# Shaping an antibody around a phenylalanine-rich patch

A phenylalanine sits in a loop just before a short helix, with more phenylalanines close by. This aromatic patch belongs to our target, a peptidase inhibitor family I36 protein from Actinomycetes. The binder is an antibody Fv. No design here has been made or tested, and both the structures and the binding effects are predictions.

Target sequence: MTKKLHAALVTAAAAAALLAAPGASAQAVADGYDRCPADHYCLFSGLDGTGDIVALQDDTPNLAAVGMDDRAKSDWNRTGYWINLWSDADYTGCMAVTSPGGKGNFFSSFRDFFSSVEIDEPNGMSC

Starting design: VH: EVQLQQSGPELEKPGASVKISCKASGYTFTGYQINWVKQSNGKSLEWIGNIEPLLGVTSYNQKFKGRATLTVDKSSSTAYMQLKSLTSEDSAVYYCARADLNQPYFAYWGQGTTLTVSS VL: DIQMTQSPASLSASVGETVTITCRASKNINNYLAWYQQKQGKSPQLLVYNANNLKEGVPSRFSGSGSGTQFSLKINSLQPEDFGSYYCQHYYDDLYTFGGGTKLEIK

Here is the predicted structure of the unmutated complex.
Amino acid sequence: MTKKLHAALVTAAAAAALLAAPGASAQAVADGYDRCPADHYCLFSGLDGTGDIVALQDDTPNLAAVGMDDRAKSDWNRTGYWINLWSDADYTGCMAVTSPGGKGNFFSSFRDFFSSVEIDEPNGMSC
Amino acid sequence: EVQLQQSGPELEKPGASVKISCKASGYTFTGYQINWVKQSNGKSLEWIGNIEPLLGVTSYNQKFKGRATLTVDKSSSTAYMQLKSLTSEDSAVYYCARADLNQPYFAYWGQGTTLTVSS
Amino acid sequence: DIQMTQSPASLSASVGETVTITCRASKNINNYLAWYQQKQGKSPQLLVYNANNLKEGVPSRFSGSGSGTQFSLKINSLQPEDFGSYYCQHYYDDLYTFGGGTKLEIK
């Protein structure tokens, strides 16, 4: 597994209907997980893939630089790699991991908690 | 290879306490939640509670609050469930199961621990 | 609390038939539902997660569907190894409840 992925920042500040198909009015697709591009790790500021989104392809030492520091409540890992999530910037503090393909809401204790992200670094470090 | 190895069968009397262990291997123990599940009469499944080992945060099914206590020993990668004030209704198979940070479904299960409570 | 109503409680079918097991949630749980298979004397094993995602290694004759409050597990072309018990489980918002289970027996 290599760390040669490049960051691709996707920022959605408004709950706009990005790519709603005709007849999909009941699905609220614009604010859901479907905004996460393939091969990206996406963090969402709301539950269930709602709110602001950042889409990452590379290690991100400071989520504040992309507007997601201490704000993420859900994610979707479309990268195929393991993801380390750190409580502090620069891959420090307490660490948690999420598996390839994982999608869903963080446990309540880990919402609004993370400040940096490593892709393809399933390390056992913790508090 | 992710593995959850539970302690062996337990035989107890009413009013006693029991502590069941779940030793984890093959993954970063503190990065995942450990859930406990009771199976009665070989059919009914009930969630007992969970513990997040990194912060030690616990949540309990209301039915088990005050009787079940979930703990971890991070140095041995082992989760524990203690049940106190046992009755015959506590006779069951008990499982531990791992949930990922954002995938709270149970992809990995221990082999189960049979508890028999009889007079 | 979110209740899970699973039906039928038991089901008999022949090899080669298609069967469907259903779960109804008392509240909207989006797609936060898993299906488990439990064979006699074994731990439950995950089949489907997030309503419609098949776990790696599970035969493609299994499929999950539904969202919101209505969910189904379908087994096409039933095989002898498919008998056992099946359970749905929600995991919406830090709450966990299993359905009552379905015992699938092969005629």
């Amino acid at each position: 597994m290599t760390k040669k992925l490049h960051a691709a920042l996707v920022t959605a500040a408004a709950a706009a209907a990005l790519l709603a198909a005709p007849g999909a009015s009941a699905q609220a697709v614009a604010d859901g997980y479907d905004r996460c591009p393939a091969d990206h790790y996406c963090l969402f500021s709301g539950l269930d893939g709602t709110g602001d989104i950042v889409a990452l392809q590379d290690d991100t030492p400071n989520l504040a630089a992309v507007g997601m520091d201490d704000r993420a409540k859900s994610d979707w890992n479309r990268t195929g790699y393991w993801i380390n999530l750190w409580s502090d910037a620069d891959y420090t503090g307490c660490m948690a991991v999420t598996s390839p393909g994982g999608k869903g809401n963080f446990f309540s204790s880990f919402r609004d908690f993370f400040s940096s992200v490593e892709i393809d670094e399933p390390n056992g470090m913790s508090c | 290879e992710v593995q959850l190895q539970q302690s062996g069968p337990e035989l107890e009397k009413p009013g006693a306490s029991v502590k069941i262990s779940c030793k984890a291997s093959g993954y970063t123990f503190t990065g995942y939640q450990i859930n406990w599940v009771k199976q009665s009469n070989g059919k009914s499944l009930e969630w007992i509670g969970n513990i997040e080992p990194l912060l030690g945060v616990t949540s309990y099914n209301q039915k088990f609050k005050g009787r079940a206590t979930l703990t971890v020993d991070k140095s041995s990668s082992t989760a524990y469930m203690q049940l106190k004030s046992l009755t015959s209704e506590d006779s069951a198979v008990y499982y531990c199961a791992r949930a990922d940070l954002n995938q709270p479904y149970f992809a990995y299960w221990g082999q189960g621990t049979t508890l028999t409570v009889s007079s | 609390d979110i209740q899970m109503t699973q039906s039928p409680a038991s089901l008999s079918a022949s090899v080669g038939e298609t069967v469907t097991i259903t779960c109804r949630a008392s509240k909207n749980i989006n797609n936060y539902l898993a299906w488990y298979q439990q064979k006699q004397g074994k731990s439950p094993q995950l089949l489907v997660y997030n309503a419609n995602n098949l776990k790696e290694g599970v035969p493609s004759r299994f499929s999950g569907s539904g969202s919101g409050t209505q969910f189904s597990l379908k087994i096409n072309s039933l095989q002898p190894e498919d008998f056992g018990s099946y359970y749905c489980q929600h995991y919406y918002d830090d709450l966990y409840t299993f359905g009552g289970g379905t015992k699938l027996e092969i005629k």

H: and L: mark the antibody's heavy and light chains, numbered sequentially rather than by an antibody scheme. Residues without a prefix are the target's.

At the start, CDR-H3 places H:L101 against A96, F106, F110 and F114, with a backbone hydrogen bond to the loop phenylalanine F107. CDR-H2 lies over the helix, CDR-H1 reaches V97 and G124, and the light chain meets D48 and S108. Each step edits the best design so far.

## H:D100E

Does H:D100E, in CDR-H3, compromise recognition of the target? No, predicted recognition improves, and the edit is kept. Both acids hydrogen-bond to S99, but glutamate is a carbon longer and may reach it more comfortably. Elsewhere H:L55 gains F110, while H:N102 and H:Q103 lose some packing, so the contacts give no clear cause.

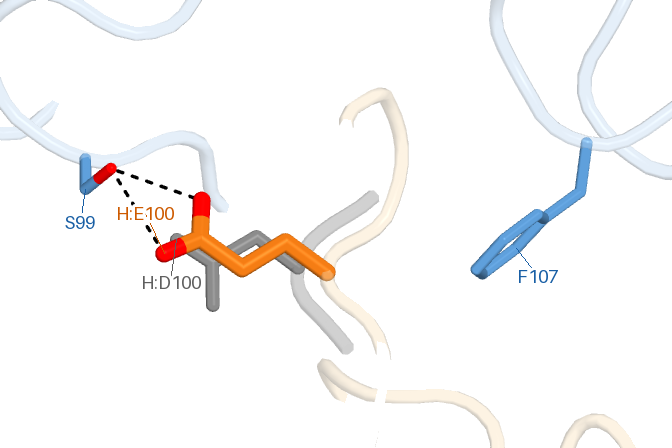
H:D100E beside S99 and F107, with the old side chain gray, the new one orange and target residues blue. The close-ups each come from a single predicted structure, whose polar contacts are dashed; the text goes by what most predictions agree on, which may be fewer bonds.

## H:L54M, H:E100I and L:D94Y

True or false: a variant with H:L54M, H:E100I and L:D94Y would outperform the best design so far? False, it is predicted to underperform. In CDR-L3, tyrosine trades a hydrogen bond to S108 for packing on F106 and F107 and bonds to the nearby backbone. However, isoleucine cannot hydrogen-bond to S99, and methionine in CDR-H2 keeps C94 but loses F110 and C127. These losses may outweigh the gain.

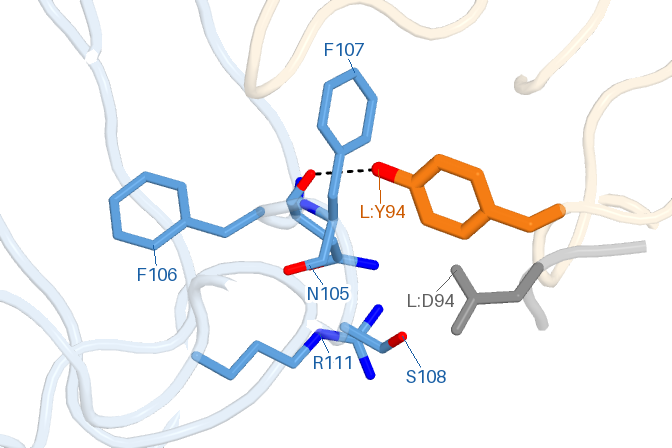
L:D94Y with N105, F106, F107, S108 and R111.

## H:Q33M, H:L101F and H:N102S

Do H:Q33M, H:L101F and H:N102S damage binding? They don't; predicted binding is stable, and none is adopted. Methionine in CDR-H1 rests on F107 as glutamine did. Phenylalanine keeps F110 and the backbone bond to F107, exchanging T98 and F106 for A96. Serine loses G104 but still hydrogen-bonds to D75. A tie like this can hide offsetting effects.

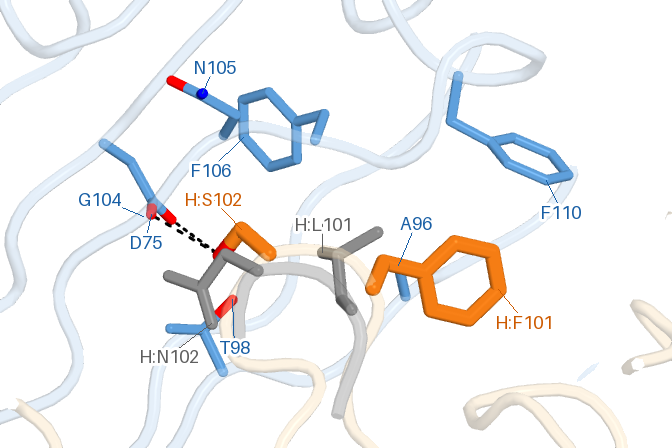
H:L101F and H:N102S with D75, A96, F106 and F110.

## H:E52G, H:L54Y and H:N102Q

Would H:E52G, H:L54Y and H:N102Q compromise recognition? Yes, predicted recognition suffers badly. The model finds no reliable placement for the antibody, so only the old contacts can guide us. Glycine removes a side chain that lay on F110, tyrosine adds bulk by C94 and C127, and glutamine lengthens the partner of D75. Any of these could be responsible.

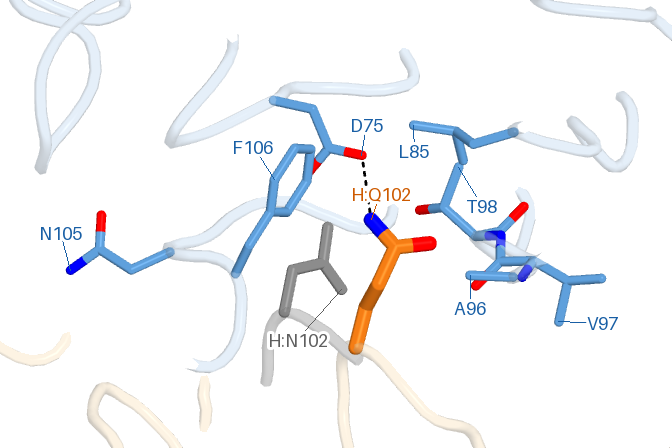
H:N102Q with D75, T98, N105 and F106.

## H:T28W and H:L101F

Is it true that H:T28W with H:L101F would outperform the best design so far? It is, according to the prediction, and both edits stay. In CDR-H1, tryptophan gives up a hydrogen bond to N123 to lie on M95 and M125. Phenylalanine now touches L85, A96, V97, F106, F110 and F114, a hydrophobic pocket that an aromatic ring plausibly fills better than leucine. H:E100 also gains hydrogen bonds to T98 and the S99 backbone. H:L101F was earlier part of a tie, so it cannot claim the credit alone.

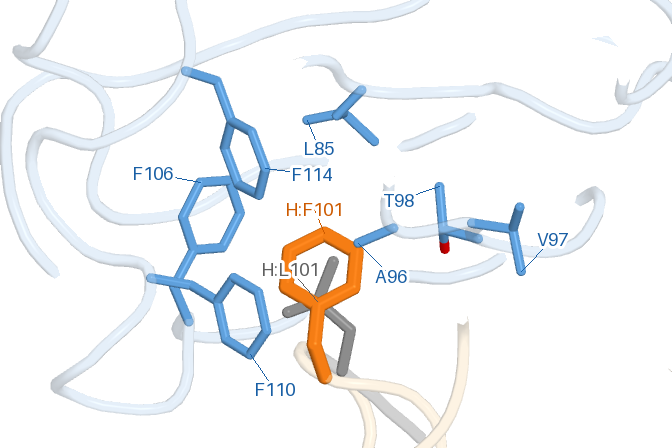
H:L101F among L85, A96, V97, F106, F110 and F114.

## H:E100K

Does H:E100K damage binding? It does; predicted binding falls sharply. Lysine keeps a hydrogen bond to S99 but loses T98 and the S99 backbone, while H:Y32 and H:F101 both come away from V97. Glutamate accepts hydrogen bonds and lysine's amine donates them, so the reversed chemistry probably unsettles this polar spot and its neighbours.

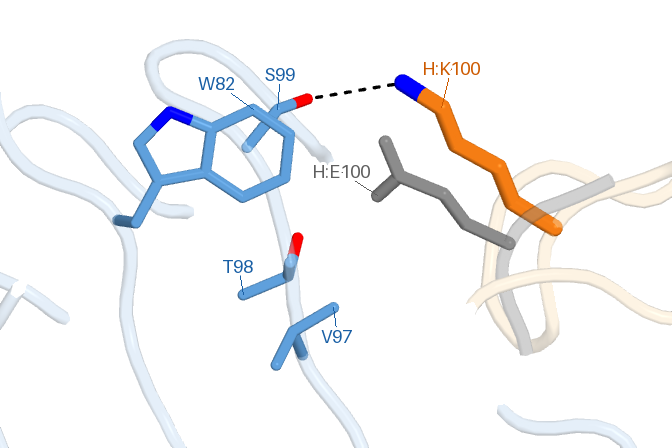
H:E100K with W82, V97, T98 and S99.

## H:L54F, H:S59A and L:N50D

Do H:L54F, H:S59A and L:N50D compromise recognition? No, predicted recognition is unaffected, and the best design so far stands. Phenylalanine holds C94 and C127 but loses M95 and S126. Alanine, also in CDR-H2, touches F107 as serine did, suggesting the hydroxyl is dispensable. Aspartate in CDR-L2 only grazes K103, like asparagine, and forms no salt bridge.

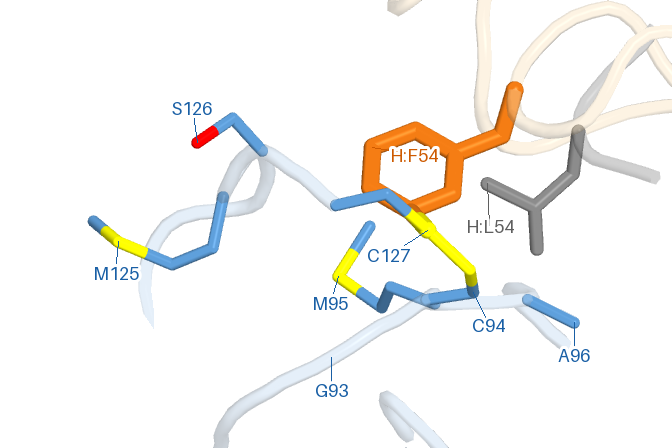
H:L54F with C94, M95, S126 and C127.

## H:T30R, H:S59N and H:F101W

True or false: H:T30R, H:S59N and H:F101W would give a better binder? False, the variant is predicted to be far worse. Tryptophan retains the pocket contacts, adds packing on F107 and bonds to the V97 backbone. Yet arginine in CDR-H1 loses the hydrogen bond to S126, asparagine leaves F107, and the unedited H:Y32, H:N50 and H:L54 each lose a contact. The bigger ring may push its neighbours away, though the other edits could equally be at fault.

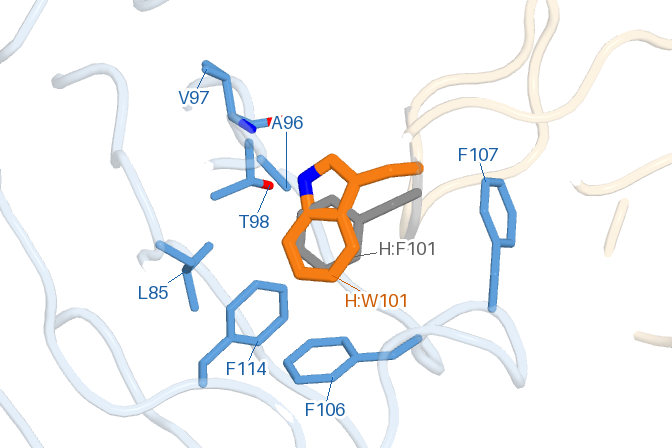
H:F101W among L85, A96, V97, F106, F107 and F114.

## H:Y32I, H:L55I and L:Y92R

Is binding damaged by H:Y32I, H:L55I and L:Y92R? It isn't; predicted binding holds level, and the edits are set aside. H:I32 loses the tyrosine's packing on W82 and V97, H:I55 leaves F113, and arginine in CDR-L3 drops the hydrogen bond to D48. New packing by H:T30 and H:F101 may compensate, but the contacts don't fully explain the tie.

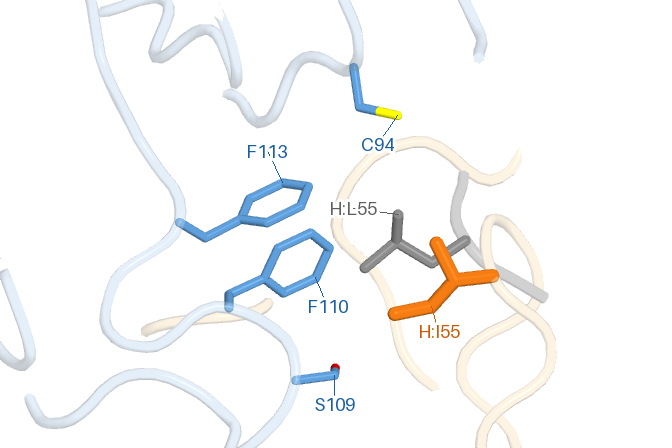
H:L55I with C94, S109, F110 and F113.

## H:E100D and L:Y92R

Does pairing H:E100D with L:Y92R compromise recognition? No, predicted recognition is about the same, so neither is kept. The shorter acid loses its bonds to T98 and S99, while arginine this time forms a salt bridge with D48. Since glutamate beat aspartate when changed alone, the salt bridge may be offsetting a loss.

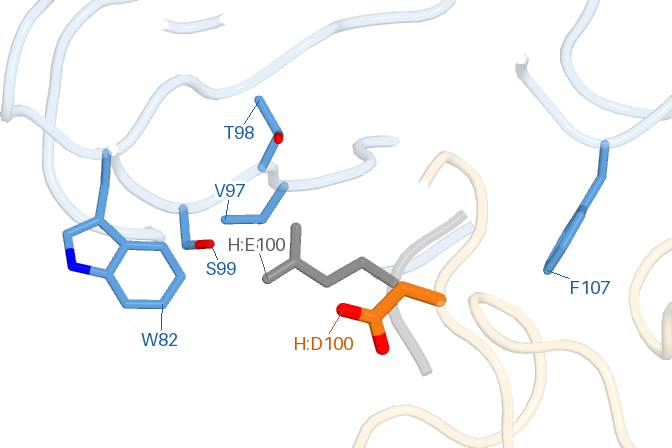
H:E100D with T98, S99 and F107.

## H:Y32P, L:N50D and L:Y96N

Would a variant with H:Y32P, L:N50D and L:Y96N outperform the best design so far? No, the two are predicted to tie, and nothing is carried forward. None of the new residues holds a steady contact. The light-chain positions only brushed K103 and F107, so they had little to lose. Proline gives up W82 and V97, again suggesting that a ring at H:32 is not essential.

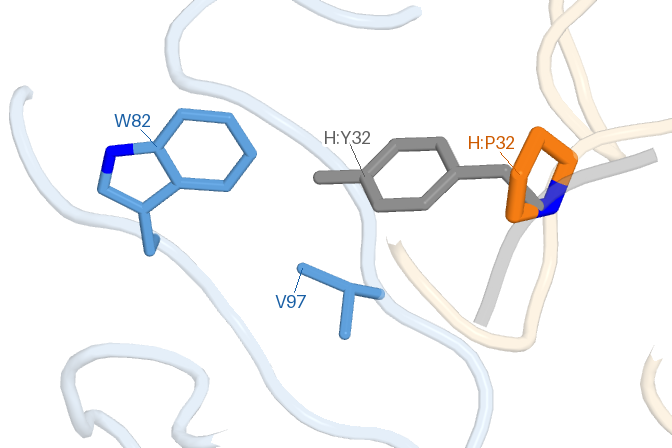
H:Y32P with W82 and V97.

## H:S59T, H:Q103I and L:Y32G

Do H:S59T, H:Q103I and L:Y32G damage binding? They do; predicted binding suffers. Isoleucine in CDR-H3 still rests on G102, but threonine leaves F107 and H:E100 loses T98. Glycine removes a CDR-L1 tyrosine that hydrogen-bonded to Y33 and D48 and lay against them and N105. That looks like the costliest loss, although it is not tested alone.

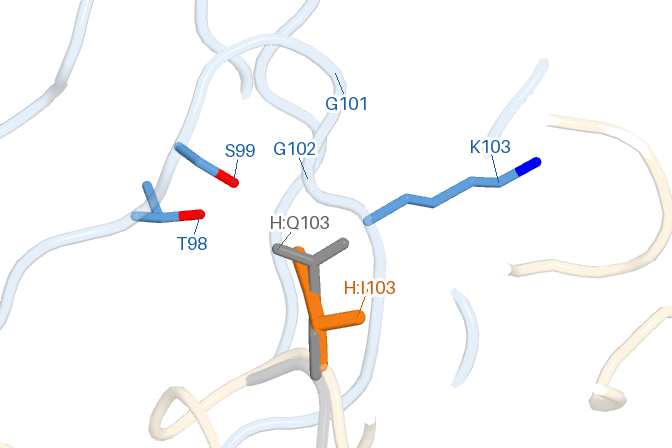
H:Q103I with T98, S99, G102 and K103.

## H:G31I and H:F101Y

Do H:G31I and H:F101Y compromise recognition? Yes, severely in the prediction, which yields no trustworthy arrangement of the complex. The CDR-H1 glycine lay close to the strand from M95 to V97, where isoleucine may not fit. Tyrosine would bring a hydroxyl into a hydrophobic pocket, which is costly without a bonding partner. Either could explain the result.

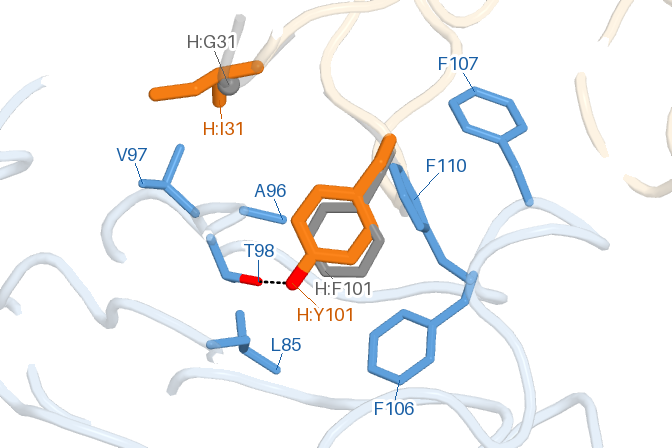
H:F101Y and H:G31I with L85, A96, V97, F106 and F110.

## H:Y32F, H:V57T and H:S59I

True or false: H:Y32F, H:V57T and H:S59I would outperform the best design so far? True, the variant is predicted to bind better, and all three stay. Phenylalanine keeps W82 and V97 without the hydroxyl, and threonine in CDR-H2 loosens the contact with S109. Isoleucine offers F107 a larger nonpolar surface than serine did. A better hydrophobic match is plausible, but no new contact accounts for the gain.

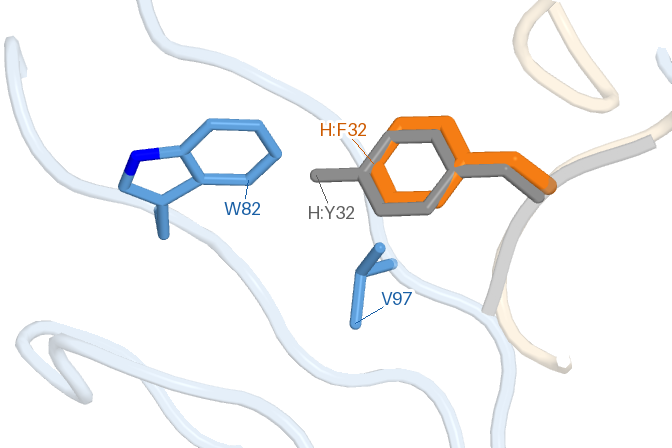
H:Y32F with W82 and V97.

## H:E52P, H:L54V and L:K55A

Is binding damaged by H:E52P, H:L54V and L:K55A? It isn't; predicted binding improves, and the edits are carried forward. Proline keeps F110 while removing a charge beside its ring. The smaller valine holds C94 and F110 and releases M95 and C127. Nearby, H:Q33 gains F110, H:L55 gains C94, and H:G31 forms a backbone hydrogen bond with V97, as if compact side chains let the loops settle closer. Neither residue at L:55, in CDR-L2, makes steady contact.

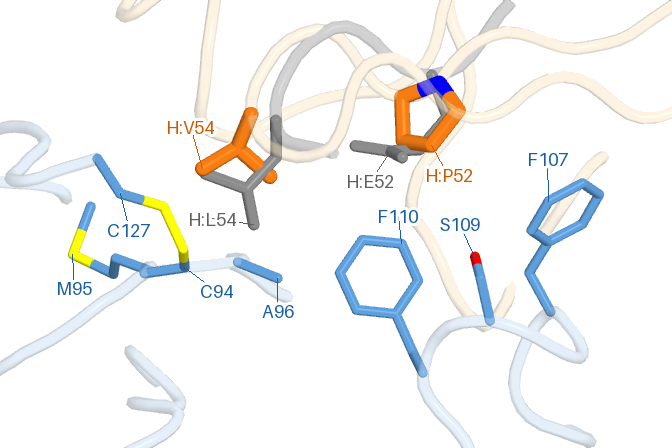
H:L54V and H:E52P with C94, M95, F110 and C127.

## H:W28T and H:P52E

Does restoring two starting residues, through H:W28T and H:P52E, compromise recognition? Yes, predicted recognition weakens. Tryptophan had by now settled on N123 and G124, and threonine reaches only N123. Glutamate still touches F110, but H:Q33 and H:L55 lose it. At least one of tryptophan and proline therefore seems to earn its place.

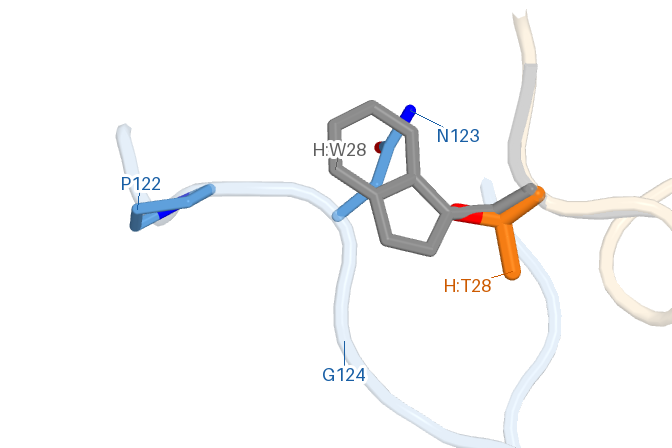
H:W28T with P122, N123 and G124.

## H:F32Y, H:P52R and H:N102D

Would H:F32Y, H:P52R and H:N102D outperform the best design so far? No, the variant is predicted to underperform. Aspartate keeps the bond to T98 but replaces the one to D75 with a close meeting of negative charges. Arginine keeps F110, bonds to S109 and reaches C127, while tyrosine loses V97. The antibody shifts, and the H:G31 backbone bond disappears. Repulsion is a likely contributor, though arginine's bulk may also matter.

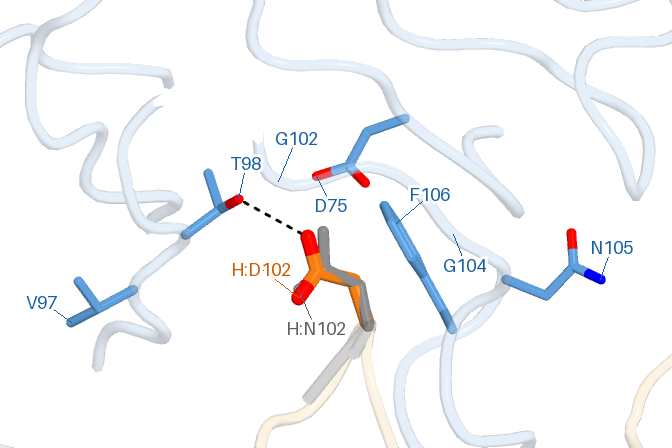
H:N102D with D75, T98, G104 and F106.

## The resulting design

The best design overall carries H:T28W, H:Y32F, H:E52P, H:L54V, H:V57T, H:S59I, H:D100E, H:L101F and L:K55A. It is predicted to bind far better than the start, with a confidently modelled interface.

Final design: VH: EVQLQQSGPELEKPGASVKISCKASGYWFTGFQINWVKQSNGKSLEWIGNIPPVLGTTIYNQKFKGRATLTVDKSSSTAYMQLKSLTSEDSAVYYCARAEFNQPYFAYWGQGTTLTVSS VL: DIQMTQSPASLSASVGETVTITCRASKNINNYLAWYQQKQGKSPQLLVYNANNLAEGVPSRFSGSGSGTQFSLKINSLQPEDFGSYYCQHYYDDLYTFGGGTKLEIK

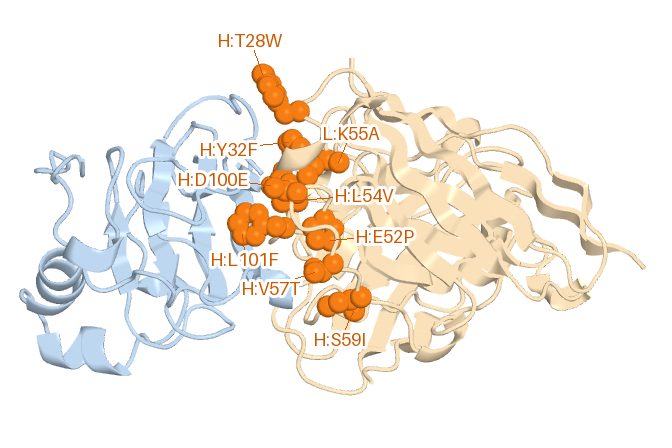
The whole final complex, with the target pale blue, the binder pale orange and side chains that differ from the start as orange spheres.

## What this target wants

The predictions favor a hydrophobic centre with well-matched polar neighbours. Phenylalanine at H:101 fills the pocket of L85, A96, V97, F106, F110 and F114, while its backbone bonds to F107. Beside it, glutamate at H:100 bonds to T98 and S99, and a neutral hydrogen-bond donor such as asparagine at H:102 suits D75.

Around this centre, they favor nonpolar side chains: compact proline and valine at H:52 and H:54 against F110, leucine at H:55 along the helix, and isoleucine at H:59 on F107. Tryptophan at H:28 and phenylalanine at H:32 cover the edge, though H:32 tolerates other residues. Glycine at H:31 lets the backbone meet V97, and L:Y32 and L:D94 supply hydrogen bonds to D48 and S108.

The predictions argue most clearly against lysine at H:100. They also caution against an acid facing D75, bulk at H:31, tyrosine or tryptophan at H:101, and removing the L:Y32 ring, although each of these is seen only alongside other edits.